# Mutating a minibinder against a Neisseria DUF4189 protein

An exposed β-strand poses a mixed chemical problem: its backbone offers hydrogen bonds that demand precise alignment, while its side chains place charged groups beside nonpolar ones. The site on this target, a DUF4189 domain-containing protein from Neisseria, combined such a strand with neighbouring loops. All structures and effects reported here were predicted by a structural model and, though plausible, have not been verified by experiment.

Target sequence, possibly one domain of the protein: MKKLFLIALGLVSFNVYANGCGGEYQAATGTCRIIDGSGRQILYNVPPPKSGNSTPPPKKIIYYDVKVPSKFGALAFSEKSGHIGGSLNQNSKAEAQNAAIKQCEKGSRNAPCKAISWVRNGCIAAASGKLKNQTRVIGGAAEPGLAEQAAITNCKNAGMTECKVVMPEGCSLPQLQ

Starting minibinder, 69 residues: QRRNRILDIRARIRIEEDENGRDYFPVVIVIYYRNKNGGFDARRFVFDIEDPSDLKEAVRAALRRFFLQ

Predicted complex (target, then binder):
Amino acid sequence: MKKLFLIALGLVSFNVYANGCGGEYQAATGTCRIIDGSGRQILYNVPPPKSGNSTPPPKKIIYYDVKVPSKFGALAFSEKSGHIGGSLNQNSKAEAQNAAIKQCEKGSRNAPCKAISWVRNGCIAAASGKLKNQTRVIGGAAEPGLAEQAAITNCKNAGMTECKVVMPEGCSLPQLQ
Amino acid sequence: QRRNRILDIRARIRIEEDENGRDYFPVVIVIYYRNKNGGFDARRFVFDIEDPSDLKEAVRAALRRFFLQ
Repeated sequence: MKKLFLIALGLVSFNVYANGCGGEYQAATGTCRIIDGSGRQILYNVPPPKSGNSTPPPKKIIYYDVKVPSKFGALAFSEKSGHIGGSLNQNSKAEAQNAAIKQCEKGSRNAPCKAISWVRNGCIAAASGKLKNQTRVIGGAAEPGLAEQAAITNCKNAGMTECKVVMPEGCSLPQLQ
Repeated sequence: QRRNRILDIRARIRIEEDENGRDYFPVVIVIYYRNKNGGFDARRFVFDIEDPSDLKEAVRAALRRFFLQ
């Protein structure tokens, strides 16, 4: 396949050639090649370009730019139930936090949950520890492979003891649908 | 908090002709990020693709390379 399918502009004549070819002109065979949206090649015969004072246009580079969406993840926790909820691959911070809270509240049988951590284009994990003889939960966000250590580091930096991973790493990285 | 933070990814697909007159489709994937020192930075990855579905895998491959360095 010669063209990207993400934009259906490949079905529109580009008017790049004097012989009416709206695609790739094949001078050796006198054909115009068009790649349709499914990647199927279509060939048709065209007359040679007119010979007047027109020089062949310089070789053109055709660009298609695609933005790869950011993805968001979040964690929520209920101090009352001890349940942790999460979300991955959401399209905004707010959506990620809301989804994590909803999952957490469903798992805690209506006990309230609060967002404790979120990440954009990264990975997230949770650790628990003891602070003033109470169990607490804290999140950590990092690059792939590092979120569990980040959660443990945050747990220790918060003055907790007995820090351990309680929610394994989950990642939300930019991706196309 | 001391991590490379990906801010944006752009994929640009070019239609070019190789030295034998054959068309090819290099994809340039640019990852824009805030580095561990807080500065703005970018990395570029080049792939050749044959099919639109290959773009999704090219993005995944660029991310794997970005985090493995």

Each mutant was made from the best design so far and compared with it.

## L7M, R14N and K56F

Carrying L7M, R14N and K56F, the binder was predicted to be far weaker than the starting design, and the mutations were dropped. Binder Leu7 had made a backbone hydrogen bond to target Arg120, Arg14 had rested against target Ile61 and Tyr63, and Lys56 had hydrogen-bonded to the backbone of target Gln177. The mutant could not be placed reliably, and no single mutation could be blamed.

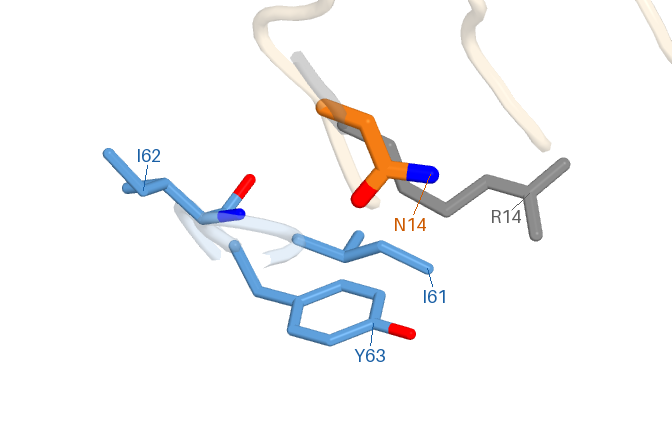
R14N overlaid on the earlier pose, with the old side chain in gray, the new one in orange and target Ile61, Ile62 and Tyr63 in blue. Only one of the repeated predictions is pictured each time, with dashes for its possible hydrogen bonds; the description keeps to bonds found in a majority of the models.

## E50I

Per the model, E50I probably left recognition of the target intact; it was not kept. Neither glutamate nor isoleucine at this loop position made lasting contact with the target, which may explain the tolerance. The binder shifted, and its Arg14 left target Ile61.

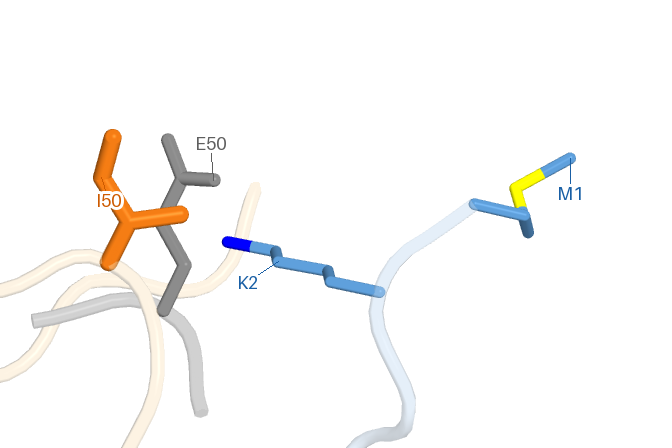
E50I with target Met1 and Lys2.

## A11S

With A11S in place, predicted engagement of the target was far worse, and alanine was retained. Ala11, in the binder's first strand, had paired backbone to backbone with target Val66, whereas the mutant had no dependable placement. Serine can make the same backbone bond, so the likely cost was a polar hydroxyl near the target's nonpolar valines.

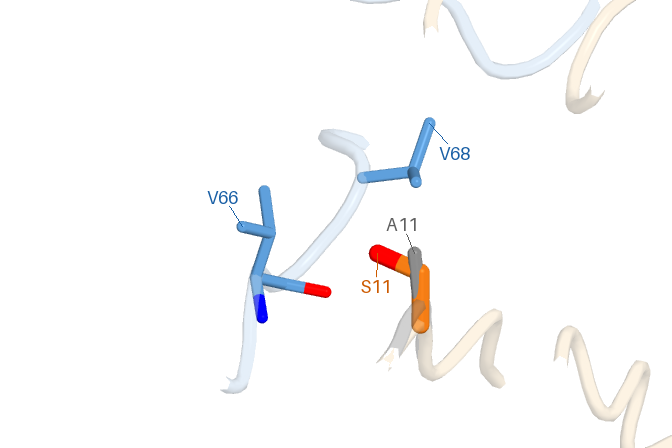
A11S overlaid on the earlier pose, with target Val66 and Val68.

## F67I

Carrying F67I, the binder was expected to be about as strong as before, and the mutation was set aside. Phe67, in the binder's helix, had covered target Glu143, Pro144 and Leu173; the smaller isoleucine reached only Pro144. Binder Asn4 and Ile6 lost backbone hydrogen bonds, but new packing, including Ile6 against target Pro174, may have compensated.

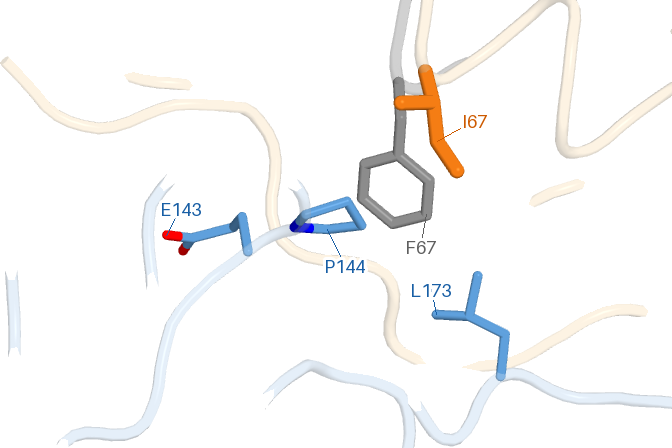
F67I with target Glu143, Pro144 and Leu173.

## D23E, K36R and L55V

In the model, D23E, K36R and L55V together left recognition essentially unchanged, and none was kept. Binder Arg36, in a loop, formed a salt bridge with target Glu143, which lysine had only grazed. Meanwhile strand position 23 lost target Lys2, and shortening helix residue Leu55 gave up target Val66 and most contact with Leu176. Gain and losses may have cancelled.

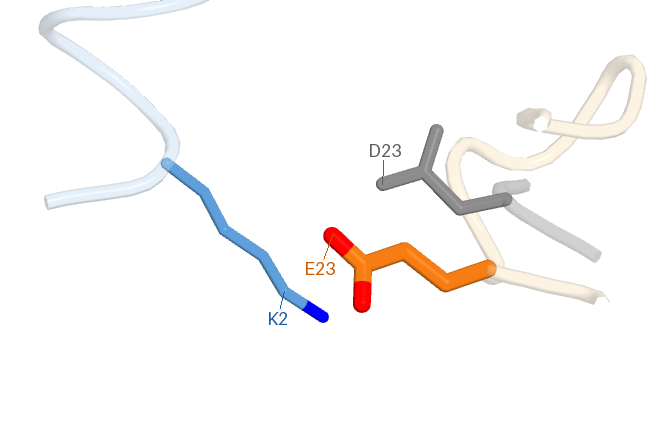
D23E with target Lys2.

## I9V

With I9V in place, the target was predicted to be engaged better, and this mutant became the best design so far. Like isoleucine, valine in the binder's first strand paired with the backbone of target Val68 and packed against Val68 and Pro174. The binder shifted, perhaps settling better with a smaller side chain, but the unchanged contacts did not explain the gain.

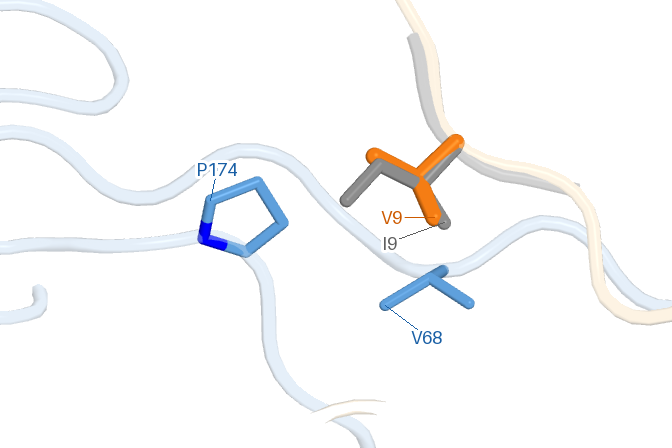
I9V with target Val68 and Pro174.

## F47L, D51E and R65G

Carrying F47L, D51E and R65G, the binder was computed to be no different in strength from the I9V design, which remained the base. These strand, loop and helix positions had no persistent target contact before or after. Binder Arg10 lost a salt bridge to target Asp65, and Ile15 left target Tyr64, without evident net cost.

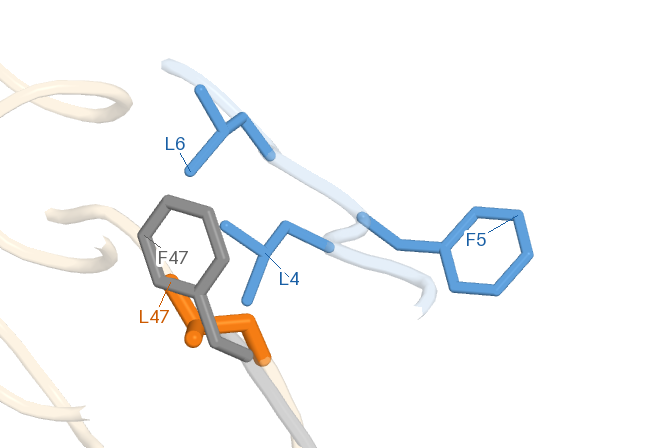
F47L with target Leu4, Phe5 and Leu6.

## N4Y, V46L and D54F

Per the model, N4Y, V46L and D54F probably preserved recognition; they were not carried forward. Binder loop residue 4 kept its backbone hydrogen bond to target Glu143, an interaction that needs no particular side chain. Positions 46 and 54 still made no stable contact. New contacts from binder Arg3 to target Glu143 and from Glu16 to target Lys59 brought no net advantage.

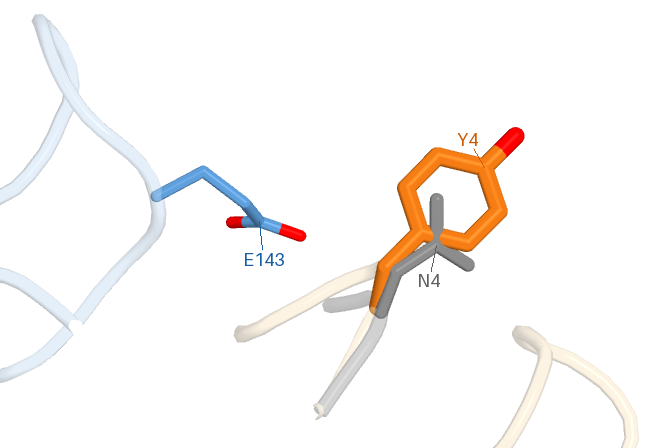
N4Y with target Glu143.

## A11R, P26Y and F47T

With A11R, P26Y and F47T in place, modelled engagement fell sharply, and all were discarded. Binder Arg11 kept the backbone pairing with target Val66 and added packing against it, while positions 26 and 47 remained without lasting contact. A charge beside nonpolar residues may have been costly, consistent with A11S, although the other mutations could have disturbed the binder's fold.

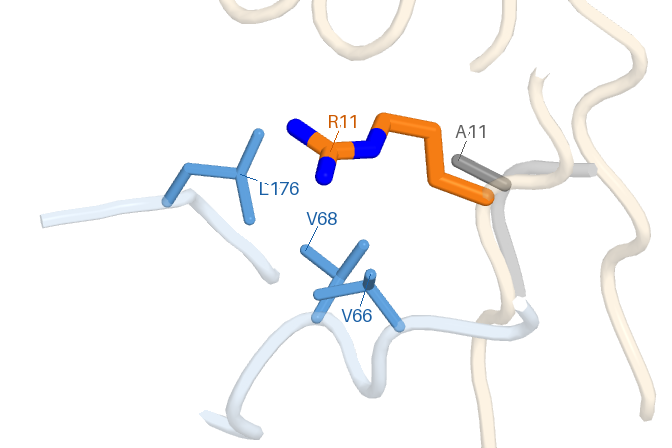
A11R with target Val66, Val68 and Leu176.

## E16Y, L55F and A61P

Carrying E16Y, L55F and A61P, the binder was predicted to be much weaker and was not retained. Binder Tyr16 lay against target Pro58 and Ile61, where glutamate had only brushed Lys60 and Ile61, and Phe55 reached target Val66 as well as Leu176. However, binder Ile6 lost its hydrogen bond to target Asn121, and Val59 left target Val68. Position 61 made no stable contact, but proline there could have distorted the helix; its effect was not isolated.

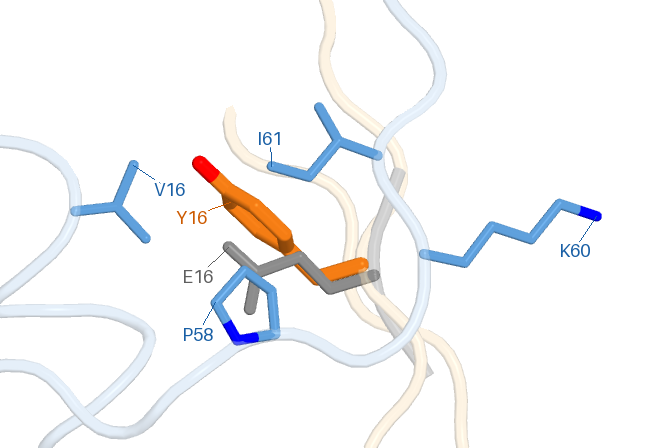
E16Y with target Pro58, Lys60 and Ile61.

## N4K, V9A and L63Y

Per the model, N4K, V9A and L63Y probably impaired recognition severely, and they were dropped. Previously, binder Asn4 had hydrogen-bonded to target Glu143, Val9 had contacted target Val68 and Pro174, and helix residue Leu63 had also met Pro174. No reliable complex emerged for the mutant. Alanine may have underfilled this nonpolar patch, or tyrosine crowded it.

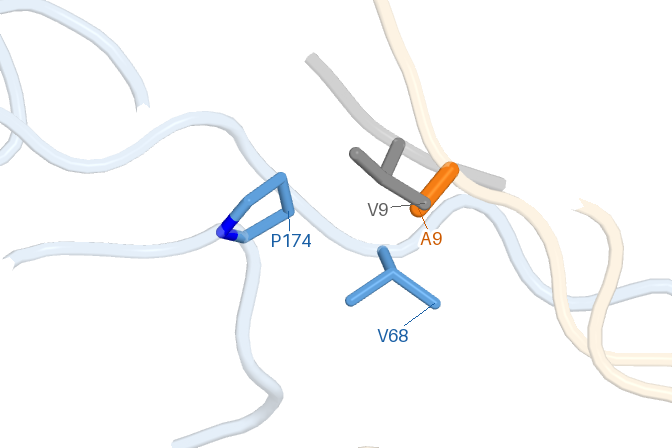
V9A with target Val68 and Pro174.

## Q1N, N4R and A11L

With Q1N, N4R and A11L in place, predicted engagement improved, and all three joined I9V in the best design so far. Binder Arg4 kept the backbone hydrogen bond to target Glu143 and added packing and a salt bridge with it. Leu11 maintained the pairing with target Val66, while position 1 lost faint contact with target Ala150 and Thr153. Strand pairing also extended to binder Glu17 and target Lys60. Charge complementarity at position 4 and a larger nonpolar residue at 11 were both plausible contributors, but neither was tested alone.

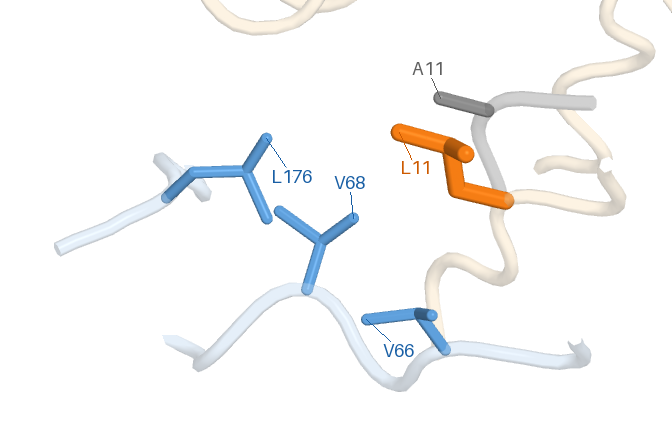
A11L with target Val66, Val68 and Leu176.

## R3G, R44G and K56P

Carrying R3G, R44G and K56P, the binder was predicted to be stronger and became the best design so far. Binder Arg3 had leaned on target Ala142, whereas Gly3 only skimmed Glu143. Neighbouring binder Arg2 took over the Ala142 contact and paired with the backbones of target Ala141 and Glu143. Gly44 gained a marginal contact with target Ile42, and Pro56 met target Leu176 as lysine had. Glycine's flexibility may have let the loop realign, though the mutations were not separated.

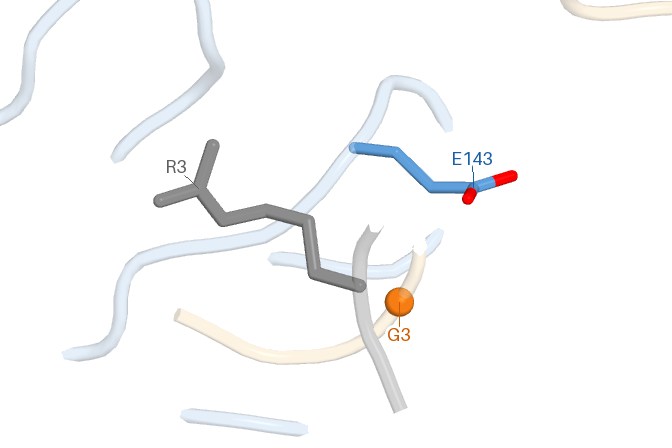
R3G with target Glu143.

## D8L, Y32Q and F67H

According to the model, D8L, Y32Q and F67H probably impaired recognition, and they were not kept. Binder strand residue 8 traded a salt bridge with target Lys67 for packing against Asp65, a poor chemical match for leucine. His67 kept target Leu173 but exchanged Glu143 and Pro144 for packing on Pro174 and a hydrogen bond to its backbone. Position 32 had no lasting contact in either form. The binder adopted a different pose, and the lost charge pair may have contributed to the decline.

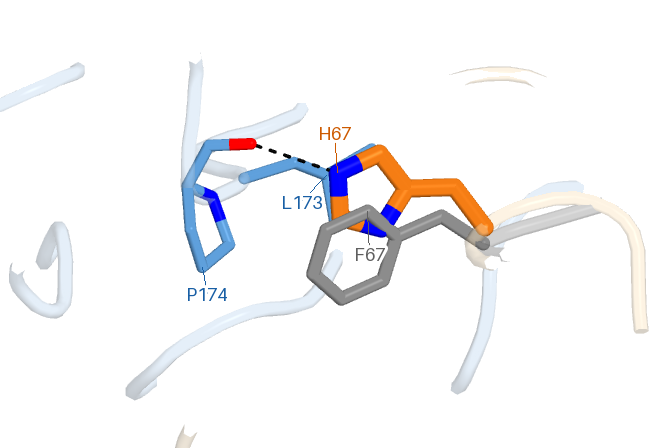
F67H with target Leu173 and Pro174.

## I6V

With I6V in place, the target was predicted to be engaged far worse, and isoleucine stayed. Ile6, in the binder's first strand, had made a backbone hydrogen bond to target Asn121 and packed against Asn121 and Pro174. Valine kept only the Asn121 packing, and binder Arg2 lost target Ala142 and Gln149. Isoleucine's extra carbon apparently helped seat both the strand and the preceding loop, so the substitution that helped at position 9 was harmful here.

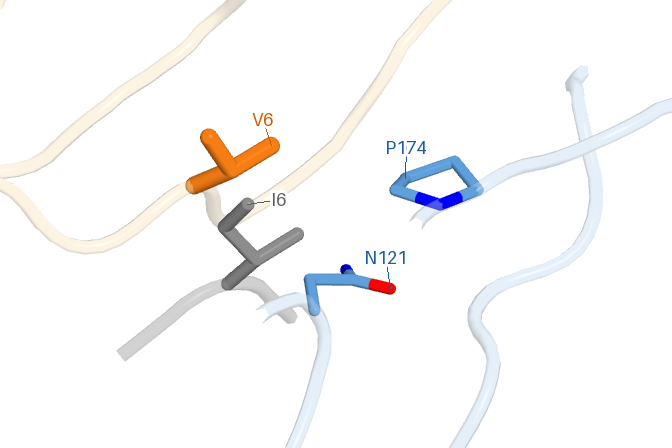
I6V with target Asn121 and Pro174.

## The final design and the target's preferences

The best design overall carried Q1N, R3G, N4R, I9V, A11L, R44G and K56P. It was predicted to bind far better than the starting design, with a confidently modelled interface.

Final sequence: NRGRRILDVRLRIRIEEDENGRDYFPVVIVIYYRNKNGGFDARGFVFDIEDPSDLPEAVRAALRRFFLQ

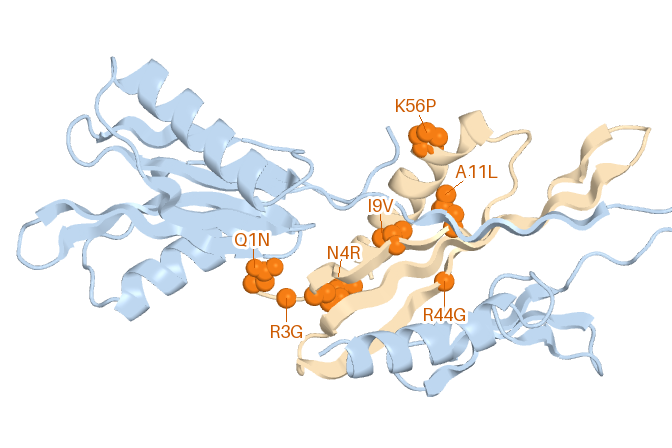
The whole final complex, with the target in pale blue, the binder in pale orange and side chains that differ from the start as orange spheres.

The predictions favored a binder strand whose residues 9, 11, 13, 15 and 17 paired with the backbones of target Val68, Val66, Tyr64, Ile62 and Lys60. Along it, they favored nonpolar side chains of particular sizes: isoleucine at 6 to reach target Pro174, valine at 9, and a residue such as leucine at 11, which lay against target Val66 and Val68 in the final complex. Binder helix residues Pro56, Val59, Leu63 and Phe67 covered the nonpolar surface around target Leu173, Pro174 and Leu176.

Around this core, the favored design matched charges, pairing binder Arg4 with target Glu143, Asp8 with Lys67, Arg10 and Arg12 with Asp65, and Glu16 with Lys59. Its Arg2, beside Gly3, added backbone pairing with target Ala141 and Glu143.

The predictions argued most directly against serine at binder position 11 and against shortening Ile6. On the weaker evidence of combined mutations, they also disfavored a charge at 11, alanine at 9, tyrosine at 63, proline at 61 within the helix, and loss of the acidic residue at 8.